The starting design was a nanobody that lay with its three binding loops, the CDRs, across the strands of a bacterial pyridoxamine 5'-phosphate oxidase N-terminal domain-containing protein. Every structure and binding effect described here was computed, and none was measured. Residues are numbered sequentially along each chain, not by an antibody scheme.

Target sequence: MAPGWAWIEKELWCATYEATDKVAQLRKVPYAEYCFCNKDGLHVRIAGGCTISSDNADKLRLYEANAGLKDHIDDPALPEYVVIRLKPESIRLMNPPDLAYQNIKPE

Starting nanobody: QVQLVESGGGLVQPRGSLRLSCAASGFIMEFIVVSWYRQAPGKEREMVSTILLIGDNTNYSDSVKGRFTISRDNAKNTVYLHMNSLKPEDTAVYYCNAFSPESEPWGQGTQVTVSS

Modelled complex:
Amino acid sequence: MAPGWAWIEKELWCATYEATDKVAQLRKVPYAEYCFCNKDGLHVRIAGGCTISSDNADKLRLYEANAGLKDHIDDPALPEYVVIRLKPESIRLMNPPDLAYQNIKPE
Amino acid sequence: QVQLVESGGGLVQPRGSLRLSCAASGFIMEFIVVSWYRQAPGKEREMVSTILLIGDNTNYSDSVKGRFTISRDNAKNTVYLHMNSLKPEDTAVYYCNAFSPESEPWGQGTQVTVSS
């Protein structure tokens, strides 16, 4: 499943389903690290504390910010749709040809 | 699918300046990073500059540090590359790339030529 995400108010917001192992794990330990890599070797790691929101305003806001979500979610008010809100505490960026991560302080 | 269109390239004299634009057909904030790459004839494509779209954090290759500045205008869904103190070695086709887990579009490229 392609992730539905967006930058909203300096946080990384991601659409997911309430009944998933990821949500259950985050409700126990509300911390995650996302790793994004492209085919040219760019690596971005974003880590921080998470909250899980079922607020319809948050759900609608993400739904409008990520046009691709409309292909997966017909109604943003569906109760199984929830939003993971990650506040970045650590961002690490590696850009080829430099093979070392650069630490970037979140604002 | 979001499309990227570069513009602003051209012929410029050494020590001159250009501003490249990378305009997105959709919301630029659907992406994690936007990068400028360049490819000179007979060379491998190389990263020039990257902007992380949260917090406006930027990175530059050593060859352009202090001369180039990447920036963005979210209202216009556009990322810029401000190029100053241009050298003949900067002659290349410049490409805009955006990256997200969902897609990684590339622009068509814009030619920058710095006369020798």
């Amino acid at each position: 499943m392609a992730p539905g995400w967006a930058w909203i108010e300096k946080e990384l917001w991601c659409a997911t389903y309430e009944a998933t192992d990821k949500v259950a794990q985050l409700r126990k330990v509300p911390y995650a690290e996302y790793c994004f890599c492209n085919k040219d070797g760019l690596h971005v790691r974003i880590a921080g504390g998470c909250t899980i929101s079922s607020d319809n305003a948050d759900k609608l806001r993400l739904y409008e910010a990520n046009a691709g979500l409309k292909d997966h979610i017909d109604d943003p008010a569906l109760p199984e749709y929830v939003v993971i809100r990650l506040k970045p505490e650590s961002i690490r960026l590696m850009n080829p040809p430099d093979l070392a991560y650069q630490n970037i302080k979140p604002e | 699918q979001v499309q990227l269109v570069e513009s602003g390239g051209g012929l410029v004299q050494p020590r001159g300046s250009l501003r490249l634009s990378c305009a997105a057909s959709g919301f630029i904030m659907e992406f994690i990073v936007v990068s400028w790459y360049r490819q000179a004839p007979g060379k491998e494509r190389e990263m020039v500059s990257t902007i992380l779209l949260i917090g406006d954090n930027t990175n530059y290759s050593d060859s352009v540090k202090g001369r180039f500045t990447i920036s963005r205008d979210n209202a216009k869904n556009t990322v810029y590359l401000h190029m100053n103190s241009l050298k003949p070695e900067d002659t290349a086709v410049y490409y805009c790339n955006a990256f997200s887990p969902e897609s990684e579009p590339w622009g068509q490229g814009t030619q920058v030529t710095v006369s020798s």

In CDR1, I32 nestled among the target's W5, W7, F36 and V44, while the backbone of F31 hydrogen-bonded to W7. CDR2 rested L52 against the target's I91 and N57 against its I104. From CDR3, F99 covered target residues F36, C37 and N38, and E102 hydrogen-bonded to the target's N66 and G4 backbone.

The first step, L52→G/S100→N, gave a poorer predicted binder. L52 in CDR2 had leaned on the target's I91, and S100 in CDR3 on its W5. Glycine removes a hydrophobic side chain and asparagine adds polar bulk, but the variant could not be placed reliably, and neither substitution can be singled out.

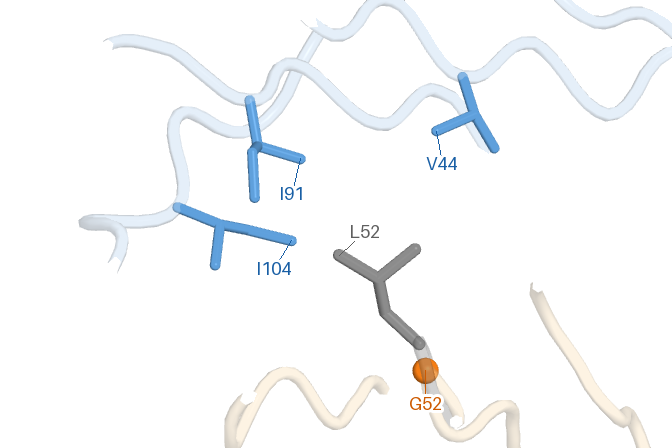
L52→G, overlaid on the earlier pose near target V44, I91 and I104, with the old side chain gray, the new one orange and target residues blue. Here and below, any dashes link polar atoms that lie close in one sampled model; the description keeps to bonds found in a majority of the models.

F31→W/E102→M, in CDR1 and CDR3, also made a poorer predicted binder. Its position on the target was uncertain. Methionine cannot reproduce glutamate's hydrogen bonds to the target's G4 and N66, which may have mattered, though the larger ring at 31 could also have interfered.

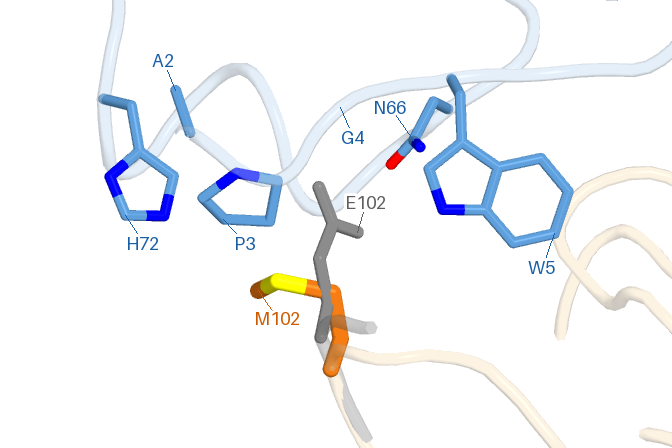
E102→M, with target P3, G4, W5 and N66.

With N59→H in CDR2, predicted binding was about the same. Asparagine had only grazed the target's L93, N95 and Q102, whereas histidine lay against them and hydrogen-bonded to Q102. Those added contacts brought no clear benefit, and the starting design remained the current lead.

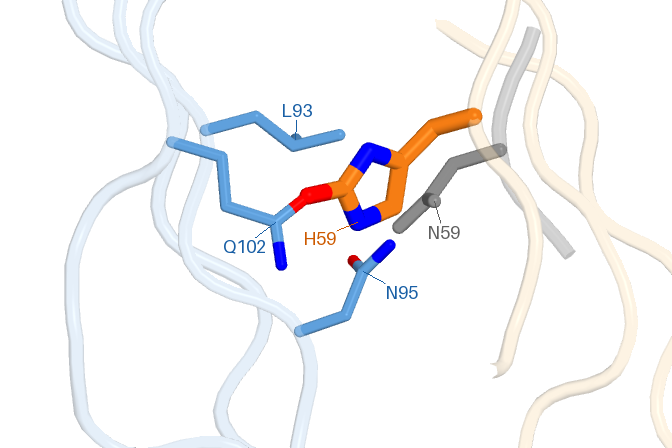
N59→H beside target L93, N95 and Q102.

Next came F31→L/S100→V, a poorer predicted binder. No dependable pose emerged. F31 had bonded to the target's W7 through its backbone, which leucine shares, so the contacts offer little explanation. Either substitution might have altered the shape of its loop.

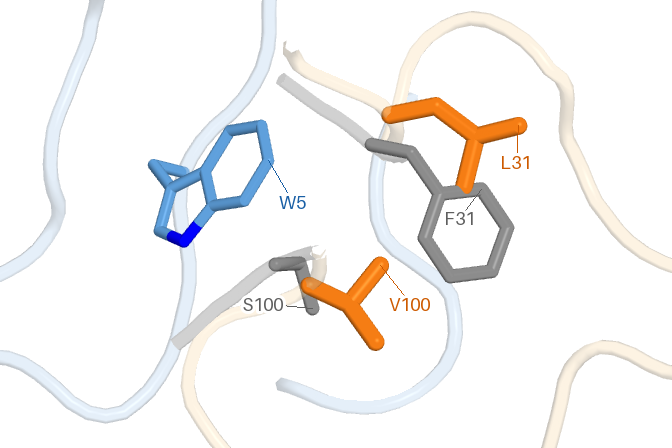
F31→L/S100→V, with target W5.

E30→R/F99→L produced a better predicted binder and became the current lead. In CDR1, position 30 traded a hydrogen bond to the backbone of the target's A67 for one to N66. Leucine at 99 still covered target F36, C37 and N38, suggesting that an aromatic ring was unnecessary. The binder's M29 also gained a backbone-to-backbone hydrogen bond with W7. How the credit divides is unknown.

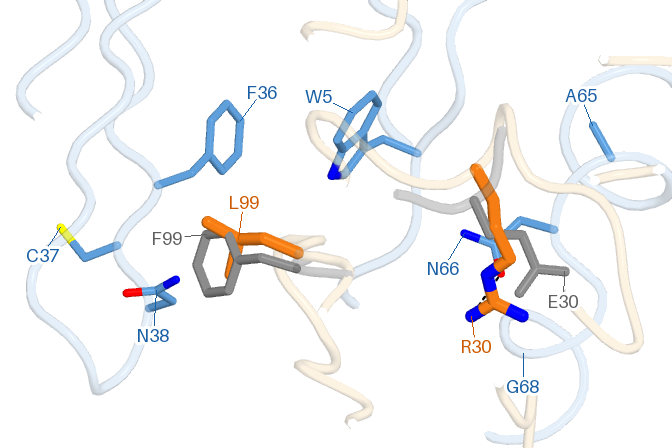
E30→R/F99→L, with target F36, C37, N38 and N66.

Changing that leucine alone, L99→N, yielded a poorer predicted binder. Asparagine hydrogen-bonded to the backbone of the target's F36 and L42, but no longer lay against C37 and N38, and the binder's M29 lost its bond to W7. A polar amide pays to shed water, so this patch probably suited a hydrophobic side chain better.

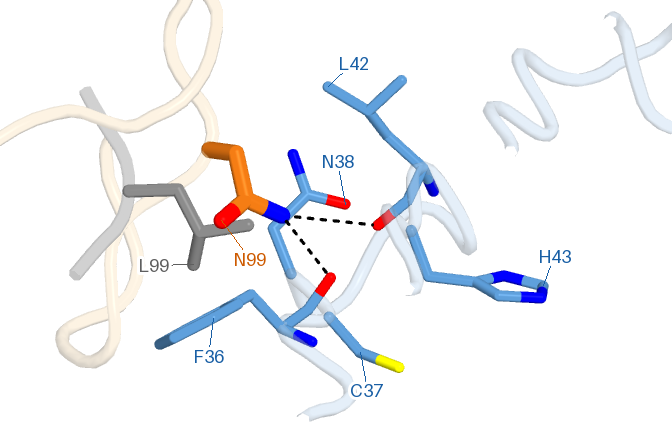
L99→N near target F36, C37, N38 and L42.

A better predicted binder came from F27→L/L99→V, and both substitutions were carried forward. Leucine at 27, in CDR1, only brushed the target's A65, where phenylalanine had rested. Valine kept position 99 hydrophobic against target F36 and C37, while the binder's N97 took up contact with N38. Why the smaller pair helped was not evident from these contacts.

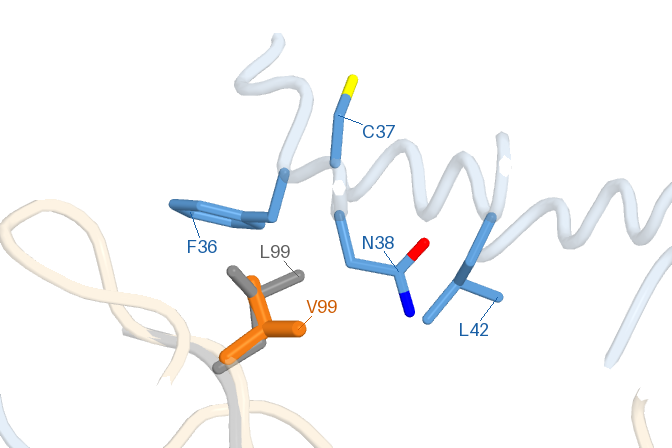
L99→V near target F36, C37 and N38.

T50→E in CDR2 made a far poorer predicted binder. Threonine had sat lightly by the target's L93 and N95. With glutamate, the nanobody adopted a different pose, in which position 50 just reached the target's W7. A longer, charged side chain was probably hard to accommodate beside L93.

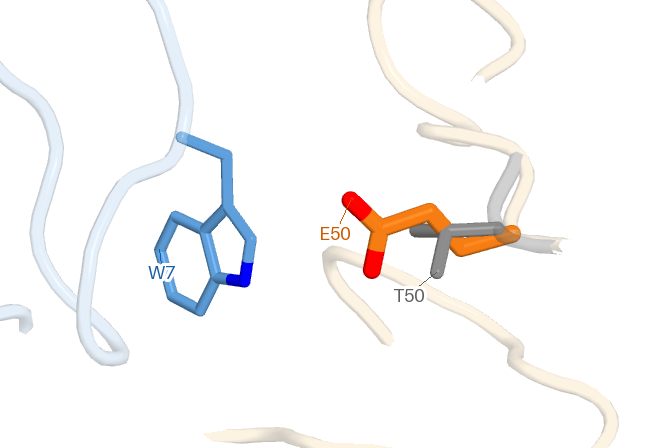
T50→E near target W7, with the old binder overlaid on the new pose.

The step I32→W/L53→D resulted in a poorer predicted binder. I32 had fitted among the target's W5, W7, L12 and F36, and L53 in CDR2 had skimmed W7. Neither replacement kept a lasting contact. Tryptophan may have been too large, or aspartate unwelcome by that aromatic surface.

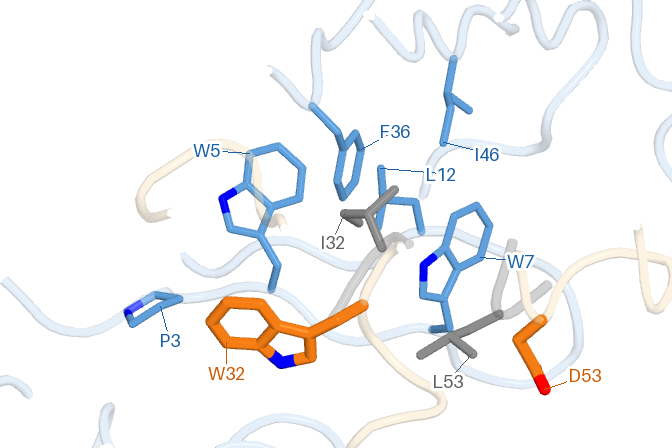
I32→W/L53→D, with target W5, W7, L12 and F36.

S35→G, at the end of CDR1, was likewise a poorer predicted binder. Only a faint contact with the target's L42 disappeared, which explains little. Glycine may have loosened the nanobody's own structure.

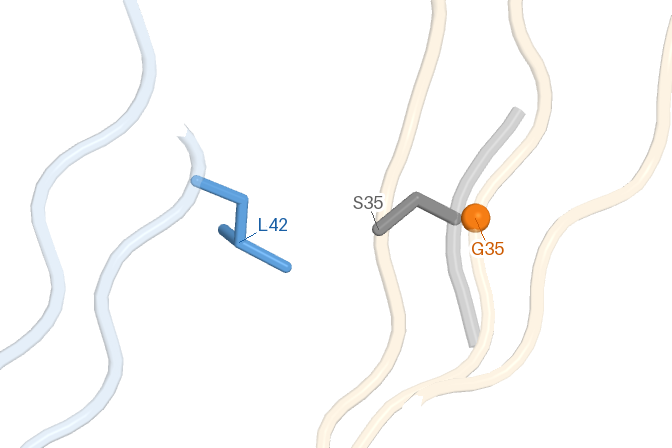
S35→G beside target L42.

For V33→W/D56→H, the outcome was a far poorer predicted binder. In CDR1, valine had touched the target's V44, and tryptophan spread over F36, C37 and L42 as well. In CDR2, histidine made a backbone hydrogen bond to the target's E107, where aspartate had held no regular contact. The binder's I54 and N97 lost their contacts with P88 and N38, so crowding is plausible, though either substitution could have been responsible.

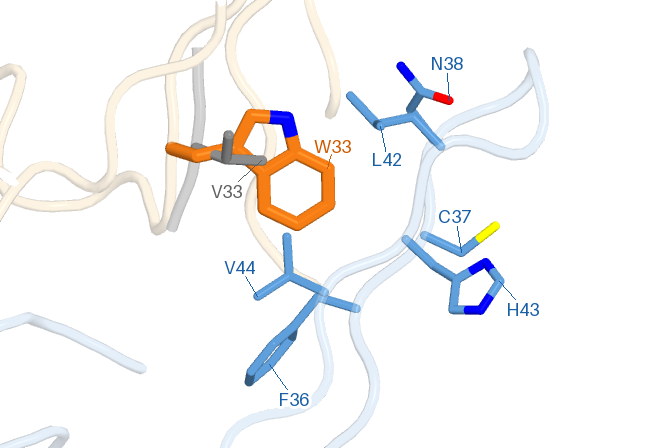
V33→W among target F36, C37, L42 and V44.

On its own, I32→G gave a poorer predicted binder. Glycine hardly reached the target's W5, W7 and F36, and it lost both the L12 contact and the backbone bond to W7. This suggests that isoleucine usefully filled a hydrophobic hollow.

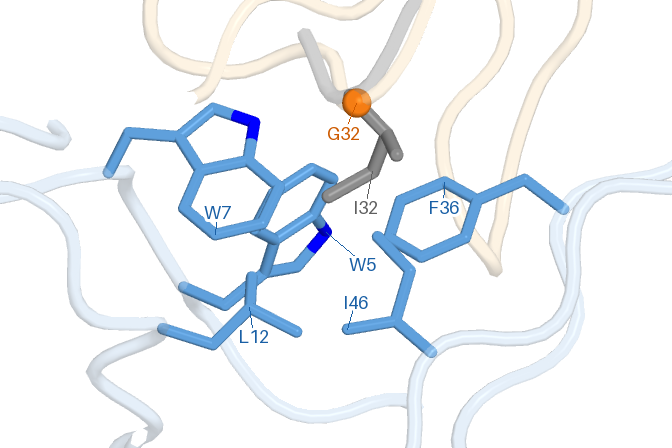
I32→G among target W5, W7, L12 and F36.

N57→G in CDR2 delivered a better predicted binder, which took over as the current lead. Contact with the target's I104 became slight, and the binder's F31 lost its bond to W7. However, the binder's T50 gained a hydrogen bond to N95, and its V33 and I54 met L42 and I46. Glycine's flexibility may have let the loop settle more comfortably.

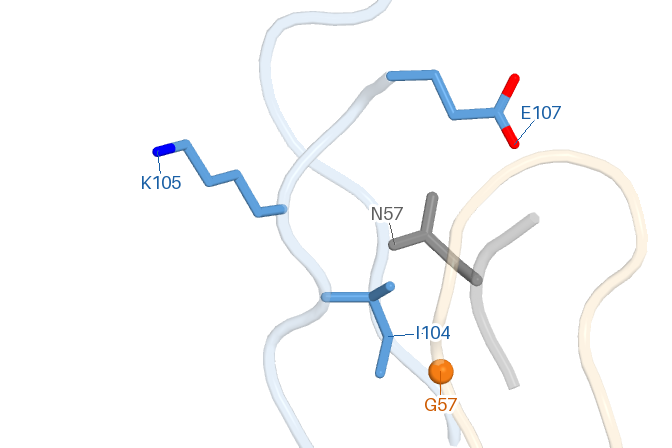
N57→G near target I104, K105 and E107.

Then T58→A/V99→L made a better predicted binder, and both substitutions were kept. Position 58 in CDR2 gave up its backbone hydrogen bond to the target's Q102, leaving only light contact there and with I104. Leucine at 99 reached the target's N38 again, and the binder's M29 and F31 regained backbone bonds to W7. Since valine and leucine had each arrived with a partner, their relative merit stayed unresolved.

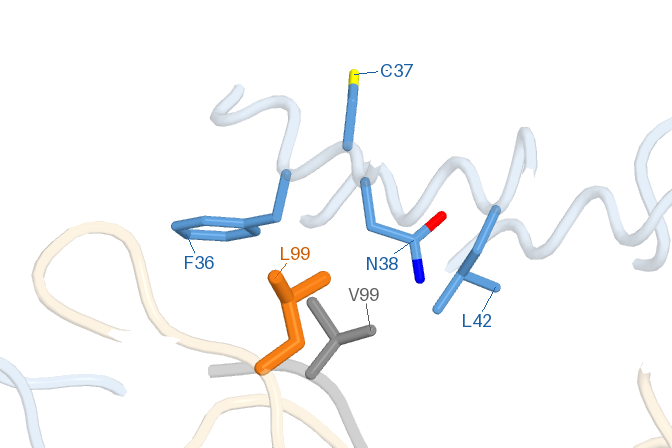
V99→L near target F36, C37 and N38.

I54→N/N59→Y, both in CDR2, became the current lead as a better predicted binder. Asparagine at 54 stayed against the target's W7. Position 59 lost its hydrogen bonds to target N95 and Q102, but tyrosine lay across both and L93. The binder's D56 also formed a salt bridge with the target's K10. The broad ring or the charge pairing may have helped, although histidine's neutral result cautions against crediting a ring alone.

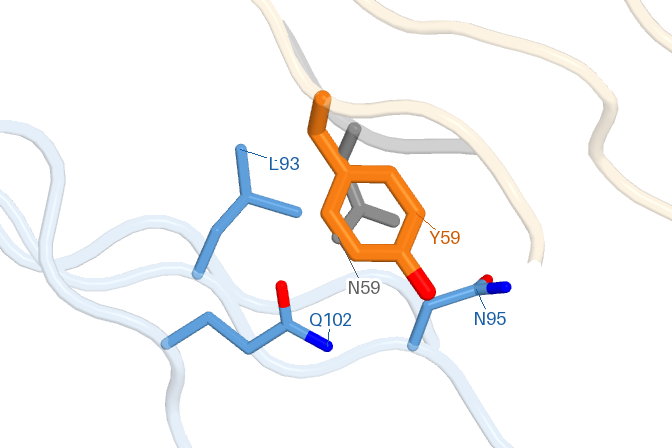
N59→Y beside target L93, N95 and Q102.

F31→K/I32→M, in CDR1, led to a far poorer predicted binder. Both original residues had made backbone hydrogen bonds to the target's W7, and I32 had pressed against L12 and F36. The variant had no trustworthy placement. Adding a charge and replacing a branched side chain with a flexible one may have unsettled this stretch.

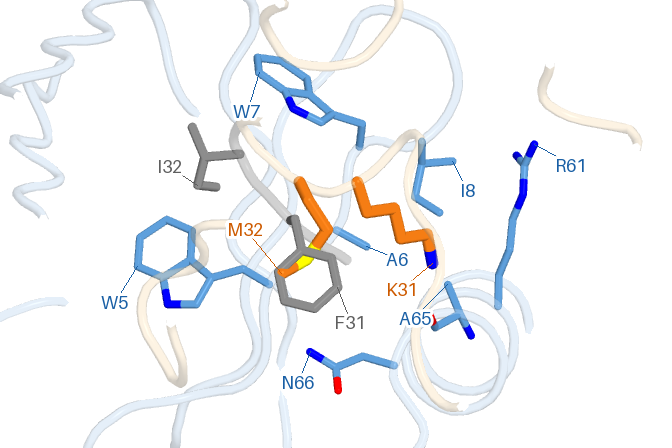
F31→K/I32→M, overlaid on the earlier pose near target W5, A6, W7 and I8.

The best design overall therefore carried F27→L/E30→R/I54→N/N57→G/T58→A/N59→Y/F99→L. It was a far better predicted binder than the start, with a confidently modelled interface.

Final nanobody: QVQLVESGGGLVQPRGSLRLSCAASGLIMRFIVVSWYRQAPGKEREMVSTILLNGDGAYYSDSVKGRFTISRDNAKNTVYLHMNSLKPEDTAVYYCNALSPESEPWGQGTQVTVSS

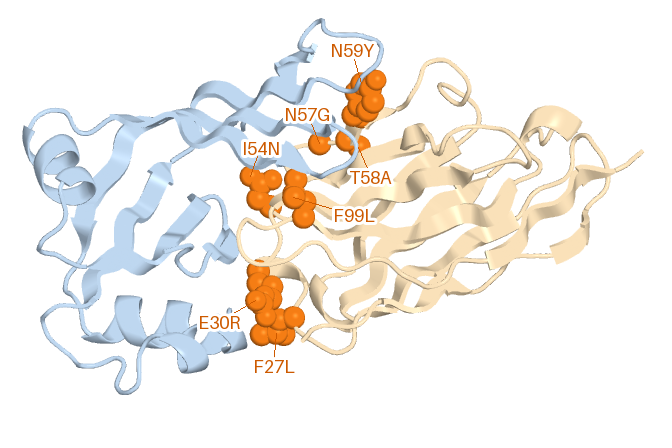
The whole final complex, with the target pale blue, the binder pale orange and side chains that differ from the start as orange spheres.

For this target, the predictions favored a CDR1 whose backbone bonds to W7 through positions 29, 31 and 32, with isoleucine at 32 against the target's L12 and F36. They also favored a medium-sized hydrophobic residue, leucine or valine, at 99 over the target's F36 and C37. In CDR2, they favored threonine over glutamate at 50 and glycine over asparagine at 57.

Other features of the best design were never tested separately. F31 stayed in place, L52 met the target's I91 and I104, and Y59 covered its L93, N95 and Q102. R30 and E102 hydrogen-bonded to the target's N66, while salt bridges joined binder D56 to target K10 and framework R45 to target D40.

The predictions argued against glycine at 32 or 35, asparagine at 99 and, most strongly among single substitutions, glutamate at 50. On paired evidence only, they also discouraged tryptophan at 32 or 33 and replacing F31 or S100. Extra contacts alone were no guarantee of a better predicted binder.